Scientist: The target is an S-layer homology domain-containing protein from Eubacteriales, possibly just one domain of it.

Target sequence: MNFVVARKIMPSTGYMRYSPTAKITRAEFLMMIMKAYNIAPDLNPVDNFDDADQTEYSGYLAAAKRLKLSNGVGDNKFAPNAVITRQETFTFLYNILTLTNKLGEGEIEKKVSDFNDGNVVADWAREPMQKLISAGIIQGSDNYIIPYSNTTRAEFAQIIYNLLKK

Starting binder: NEIDLSNPEDLELFLFIFLEALIDIKAEAKAKKIKLSYAELESLLEKRMKEAFKEKGLEGYTFAKSDIKKQMKEISDFVKEIQ

The predicted pose of the binder on its target:
Amino acid sequence: MNFVVARKIMPSTGYMRYSPTAKITRAEFLMMIMKAYNIAPDLNPVDNFDDADQTEYSGYLAAAKRLKLSNGVGDNKFAPNAVITRQETFTFLYNILTLTNKLGEGEIEKKVSDFNDGNVVADWAREPMQKLISAGIIQGSDNYIIPYSNTTRAEFAQIIYNLLKK
Amino acid sequence: NEIDLSNPEDLELFLFIFLEALIDIKAEAKAKKIKLSYAELESLLEKRMKEAFKEKGLEGYTFAKSDIKKQMKEISDFVKEIQ
């Protein structure tokens, strides 16, 4: 039994059972975003990631592969239980918003290269991140992107909530 | 232990559970090709959120129905997709 009530009692183990800073997995994030944007799971997947057939996410991962929302992590693997990084989060968002024509026009002129750590963004994440910055969907923190940091449940909720308000 | 949305940790917890439940309800409604009235959605969302709090070991926490109404209003376009 997991308790947020840990902040009241403050035993370290109780606090760690659930927290807004808890990380979110690649499959959890992708499935939630696909659901939010009406992207249906494949009912009878025929070309899936090798590690998807052992998960509840199987239909969503097959659809994501078919629709090119994700190419996985190599060797036909998705790594569904890996904690998602911020640049992976933004790449999934970009792909889904592009597929659904919900990205919007870019009005923000700030570039990825204008961030103090813009040069450490992975090549495959650079254009997605630039488009999200231009659209005002992400803005960094204190002029940092922090692309390899893990996305928390709090960050997930904030990102999705802000997108749905627009 | 009532959720206090002016507390940042409570707000983040509430929003995550709220969005997770709402998004799941939307996906289920689309799959079943059903529409939900605003009142039906609010009631189902309240039920699902109470179940989610219990699942996470947080059944001692409560939230006001008005908190759900407030957040549904803030994302009204998304809510209309279910109606």

The structures and the changes in binding discussed here are a computational model's predictions; none of them has been observed in an experiment.

The first mutant is Glu12Arg + Gln71Glu. In the template, meaning the best design so far, binder Glu12 on helix 1 packs against target Pro20 and Ala154. Binder Gln71 on helix 3 hydrogen-bonds to target Tyr161 and packs against it. Does the binder become less sticky toward the target?

Colleague: Yes, much less sticky, by prediction, so the template stays. Arg12 keeps Ala154 but loses Pro20, and Glu71 keeps the hydrogen bond to Tyr161 but not the packing. The binder also shifts in its modelled pose. Thinner packing at both positions may contribute, though it hardly explains so large a drop, and the pair can't be split into separate effects.

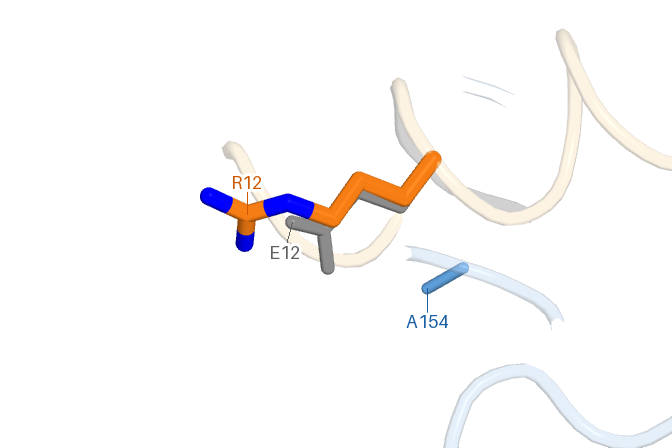
Close-up of Glu12Arg near target Ala154, with the old side chain in gray, the new one in orange and the target's residue in blue. Dashes in these pictures mark polar contacts in a single prediction; the discussion ignores those that don't recur across predictions.

Scientist: Next is Asp10Trp + Lys26Ser, both on helix 1. Asp10 has no steady contact with the target. Lys26 hydrogen-bonds to the backbone of target Ala36 and to target Asn38. What is the effect on the binder's affinity for the target?

Colleague: Affinity is predicted to decrease, and the template is unchanged. Trp10 does find something to pack on, the target's Met10, but Ser26 is left with only a faint contact to Asn38. Ser is probably too short to replace what Lys reached, although Trp10 could also be doing harm.

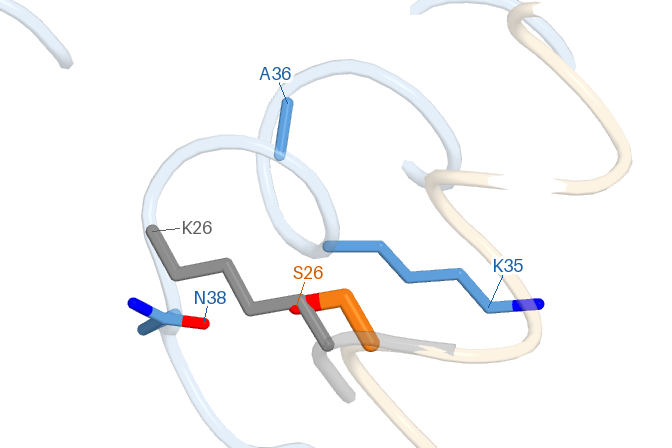
Close-up of Lys26Ser near target Lys35, Ala36 and Asn38.

Scientist: Now back to helix 1 with a single replacement, Glu12Ile. The Glu still packs on target Pro20 and Ala154. Does this mutant bind more or less avidly?

Colleague: Far less avidly, according to the model, so Glu12 stays. The model finds no placement it trusts for Ile12, so there are no new contacts to read. Ile is greasy enough to sit against Pro and Ala, yet it carries no charge. Perhaps this spot needs a charged or polar side chain, but the contacts don't prove it.

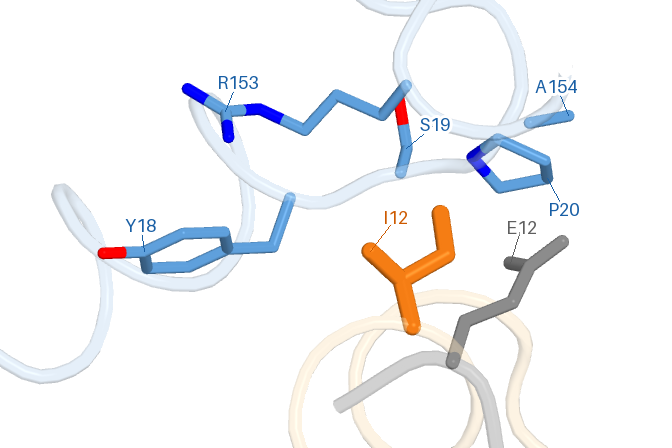
Close-up of Glu12Ile near target Tyr18, Ser19, Pro20, Arg153 and Ala154.

Scientist: Then Phe78Tyr, on helix 3. The Phe packs on target Ala36 and Leu164, and Tyr adds only a hydroxyl. Is the binder less sticky with it?

Colleague: Yes, less sticky, the model predicts, and the template keeps its Phe. Tyr78 still packs on Leu164, but it now hydrogen-bonds to the backbone of Ala36 instead of packing there. The pose shifts, and two contacts from helix 1 disappear: Lys26 with the Ala36 backbone, and Ala27 with target Lys35. A polar hydroxyl probably suits this greasy contact poorly, and the new hydrogen bond doesn't make up for the losses.

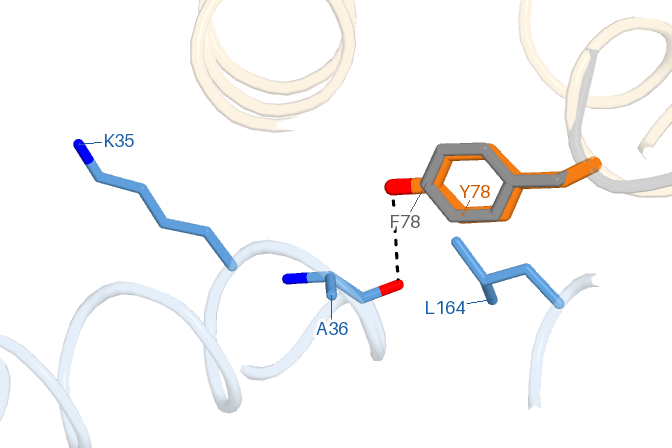
Close-up of Phe78Tyr near target Lys35, Ala36 and Leu164.

Scientist: The same position comes up again in Lys30Tyr + Phe78Met. Lys30, on helix 1, only grazes target Asn38, while Phe78 has its packing on Ala36 and Leu164. How does the pair affect affinity?

Colleague: It is expected to lower it, so the template stands. Tyr30 packs properly on Asn38, and binder Phe16 gains a contact with target Met32. Against that, Met78 keeps Leu164 but loses Ala36, and binder Ile75 loses target Lys165. Met lacks the broad ring of Phe, which may be why it covers less here, but the two replacements were only tried together.

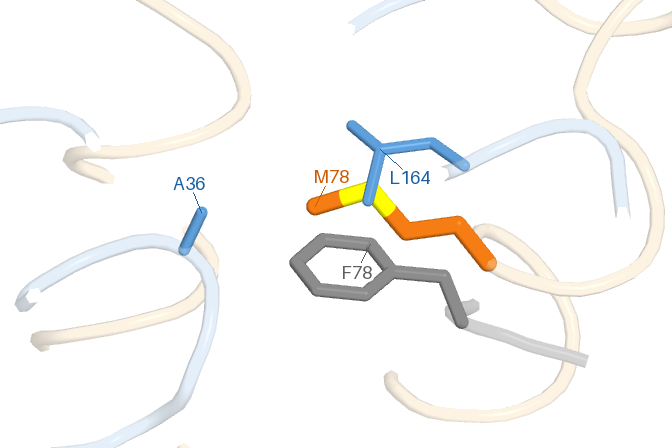
Close-up of Phe78Met near target Ala36 and Leu164.

Scientist: Lys26Tyr is a single replacement on helix 1. It gives up a side chain that hydrogen-bonds to the Ala36 backbone and to Asn38. Is the mutant more or less avid?

Colleague: More avid, by prediction, and it becomes the new template. Tyr26 packs on both Ala36 and Asn38, with some shift in the pose. The likely gain is a broad aromatic surface lying against the target, worth more here than the hydrogen bonds of Lys.

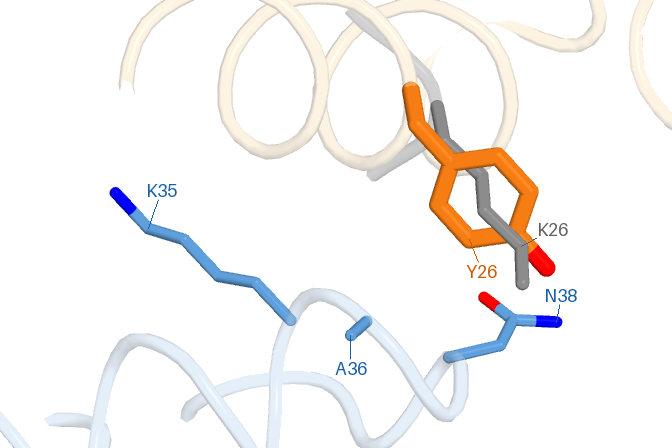
Close-up of Lys26Tyr near target Lys35, Ala36 and Asn38.

Scientist: With Tyr26 in place, consider Gln71Glu + Ile75Trp on helix 3. Gln71 hydrogen-bonds to target Tyr161, and Ile75 packs on Tyr161 and Leu164. Does stickiness fall?

Colleague: It falls a long way in the model, and the template is kept. Neither new side chain gets a placement worth trusting, so the contacts can't explain the loss. Trp is much bulkier than Ile and may simply not fit, but Glu71 could share the blame.

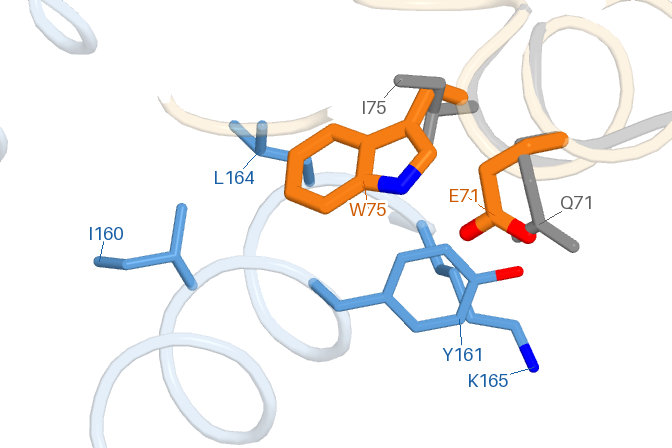
Close-up of Gln71Glu and Ile75Trp near target Ile160, Tyr161, Leu164 and Lys165.

Scientist: What about Tyr26Ile + Gly57Asn? Tyr26 packs on Ala36 and Asn38, and Gly57 sits in a binder loop without steady target contact. What happens to affinity?

Colleague: A large decrease is predicted, so Tyr26 remains. Again the model offers no reliable pose. Ile is greasy but has no aromatic ring, which hints that grease alone isn't enough at position 26. The loop replacement muddies that reading, since Asn could disturb a turn that Gly allows.

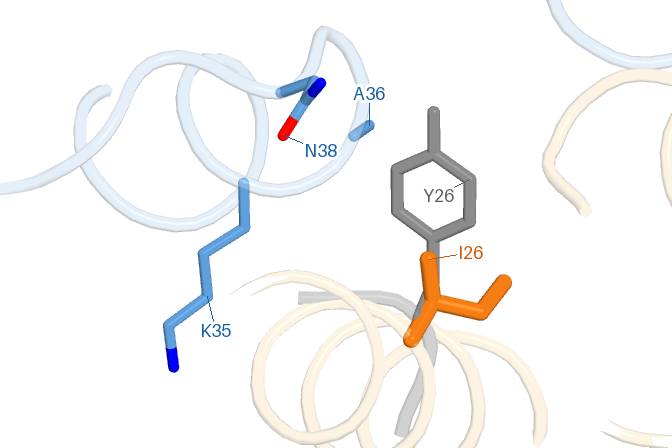
Close-up of Tyr26Ile near target Lys35, Ala36 and Asn38.

Scientist: Gln71Leu comes alone. It swaps the side chain that hydrogen-bonds to Tyr161 for a purely greasy one. More avid, or less?

Colleague: Much less avid, the prediction says, and the template holds. Leu71 can't make that hydrogen bond, but with no dependable pose, the contacts don't show whether this is the cause.

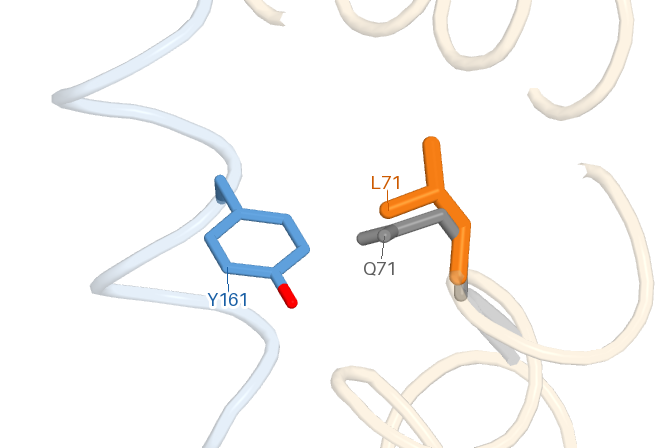
Close-up of Gln71Leu near target Tyr161.

Scientist: Ile23Leu + Phe78Glu touches two greasy positions. Ile23 on helix 1 packs on target Met32, Lys35 and Ala36, and Phe78 on helix 3 packs on Ala36 and Leu164. Does the binder lose stickiness?

Colleague: It loses a great deal, in the model's estimate, and the template doesn't change. No confident placement comes out for either residue. A negative charge where Phe met Ala and Leu is the likelier culprit, since Ile to Leu is a mild change, but nothing here separates them.

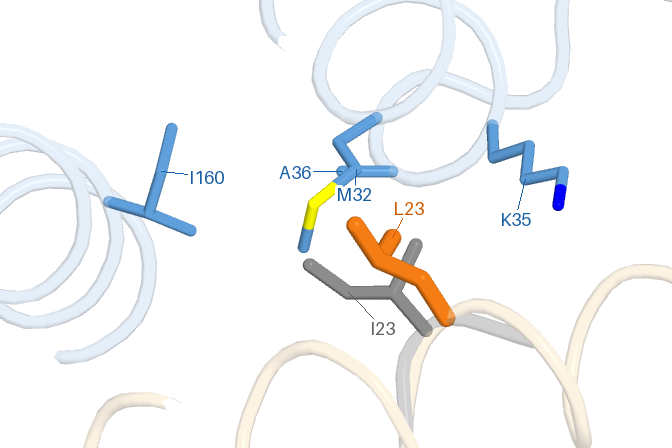
Close-up of Ile23Leu near target Met32, Lys35, Ala36 and Ile160.

Scientist: Leu13Tyr + Leu15Asn is next, both on helix 1. Leu13 packs on target Pro20 and Leu15 on target Tyr161. How would affinity respond?

Colleague: With a steep predicted drop, so both Leu residues stay. The model can't place the new side chains with confidence. Asn is polar where Leu met an aromatic ring, and Tyr is larger than the Leu it replaces; either could be responsible.

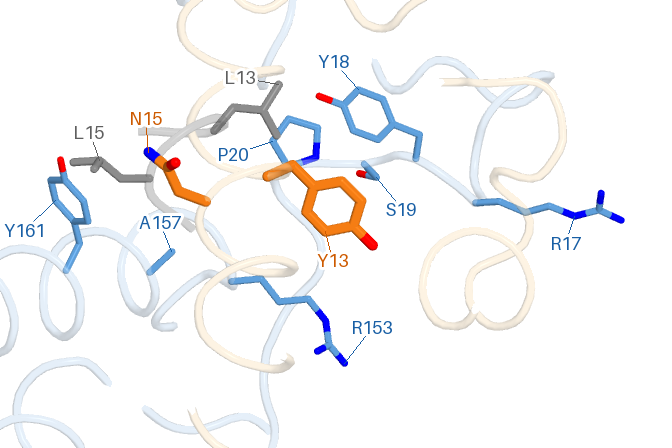
Close-up of Leu13Tyr and Leu15Asn near target Arg17, Tyr18, Ser19, Pro20, Arg153, Ala157 and Tyr161.

Scientist: Now Leu11Arg + Leu36Tyr. Leu11 is on helix 1 and Leu36 in a loop, and neither has a steady contact with the target. Does binding become more or less avid?

Colleague: More avid, it is predicted, and this pair joins Tyr26 in the new template. Arg11 hydrogen-bonds to target Gln158, while Tyr36 still touches nothing steadily. The pose shifts: Leu15 adds packing on Ala157 and Leu19 on Ile160, while Leu13 loses Pro20 and Gln71 loses its hydrogen bond to Tyr161. A polar, reaching side chain facing a polar Gln is a sensible explanation, though Tyr36 might help in ways the contacts don't show.

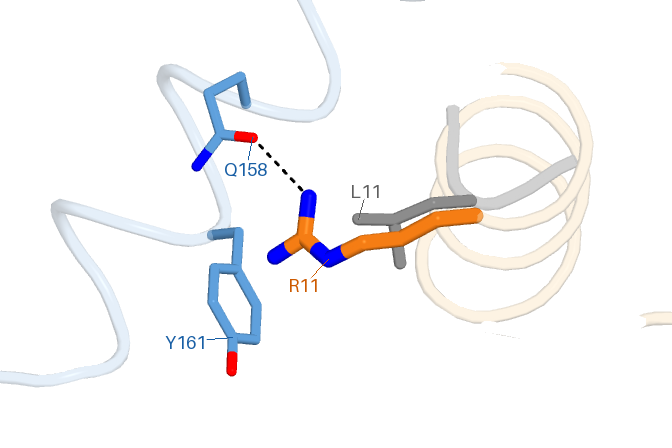
Close-up of Leu11Arg near target Gln158 and Tyr161.

Scientist: In that template Gln71 only brushes Tyr161, while Phe78 still packs on Ala36 and Leu164. Does Gln71Thr + Phe78Leu make the binder less sticky?

Colleague: Yes, less sticky by prediction, and the template is retained. Thr71 has no steady contact, and Leu78 only skims Ala36 and Leu164. Helix 3 does gain a backbone-to-backbone hydrogen bond between binder Glu74 and target Lys166, without rescuing the design. Leu is smaller than Phe and probably fills the space less well, though Thr71 may matter too.

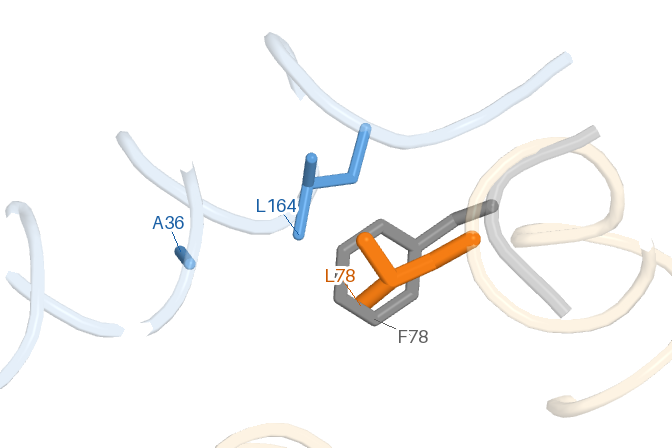
Close-up of Phe78Leu near target Ala36 and Leu164.

Scientist: Tyr26Lys puts the original residue back into the newer template, where Tyr26 packs on Ala36 and Asn38. What is the effect on affinity?

Colleague: Affinity is predicted to go down, so Tyr26 stays. Lys26 recovers its hydrogen bonds to the Ala36 backbone and Asn38. Gln71 regains its bond to Tyr161, and Glu74 pairs backbone to backbone with Lys166. More hydrogen bonds, then, yet weaker modelled binding. That agrees with the earlier gain from Lys26Tyr: the aromatic surface seems to count for more.

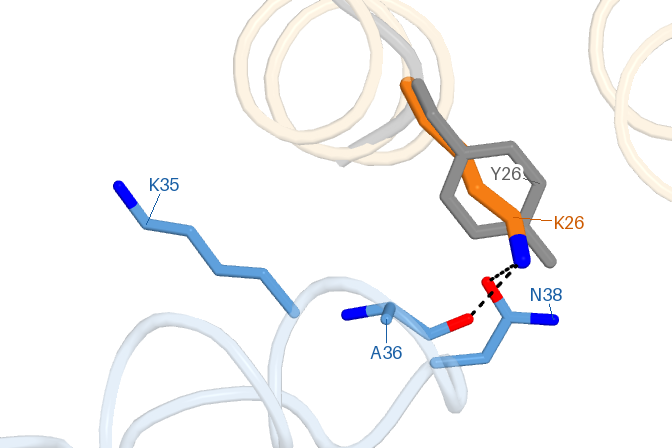
Close-up of Tyr26Lys near target Lys35, Ala36 and Asn38.

Scientist: And Gln71Phe + Ile75Met, on helix 3? Gln71 barely meets Tyr161, and Ile75 packs on Tyr161, Leu164 and Lys165. More avidly or less?

Colleague: More avidly, in the model's view, and the pair is carried forward. Phe71 packs on Tyr161, while Met75 keeps all three of Ile75's contacts. Elsewhere, binder Tyr61 now packs on target Tyr15, and Glu74 gains the backbone hydrogen bond with Lys166. An aromatic ring against Tyr161 is the plausible benefit, one that Leu71 could not offer, but Met75 came along and its share is unknown.

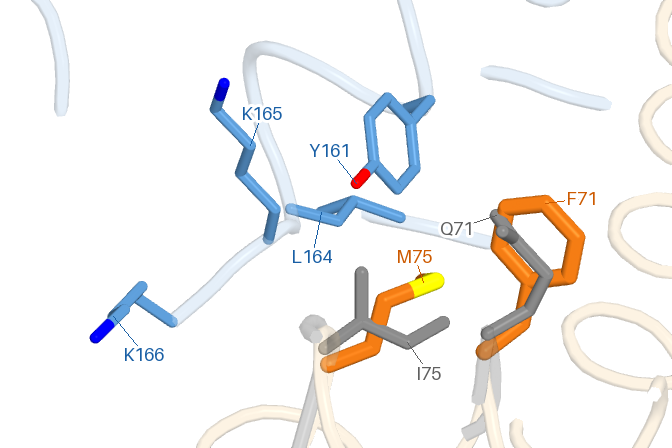
Close-up of Gln71Phe and Ile75Met near target Tyr161, Leu164, Lys165 and Lys166.

Scientist: So which design is the overall best?

Colleague: This last one, carrying Leu11Arg, Lys26Tyr, Leu36Tyr, Gln71Phe and Ile75Met. It is predicted to bind far better than the starting binder, with a confident modelled interface.

Final binder: NEIDLSNPEDRELFLFIFLEALIDIYAEAKAKKIKYSYAELESLLEKRMKEAFKEKGLEGYTFAKSDIKKFMKEMSDFVKEIQ

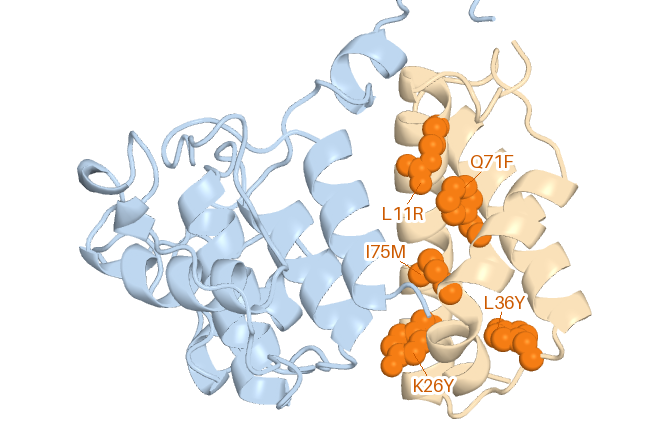
The whole final complex, with the target in pale blue, the binder in pale orange and the side chains that differ from the start as orange spheres.

Scientist: What does this target want from a binder, then?

Colleague: The predictions favor two binder helices laying greasy side chains on the target. On helix 1, Leu13, Leu15, Phe16, Leu19 and Ile23 do much of the packing; making 13 and 15 Tyr and Asn together was costly. On helix 3, position 78 wants Phe. Tyr alone was worse there, and Met, Leu and Glu each came out worse in pairs.

Scientist: And the more particular positions?

Colleague: Position 26 favors Tyr over Lys, tested in both directions; Ser and Ile also did badly, each alongside another replacement. Position 71 seems to suit an aromatic ring against Tyr161. Leu alone failed in an earlier template, and Glu and Thr fell short in pairs. Position 75 accepts Ile or Met, but Trp looks risky. Keep Glu12, since Ile alone was much worse and Arg was no better in its pair. Arg11 is promising for reaching Gln158, though it was never separated from Tyr36. Asp24 forms a modelled salt bridge with target Lys35, which looks worth keeping, but no replacement tested it.

Scientist: What should a designer avoid?

Colleague: Putting polar or charged groups into the greasy contacts, shrinking the aromatic residues at 26 and 78, and judging a design by its number of hydrogen bonds. In these predictions, well-matched packing often outweighs them.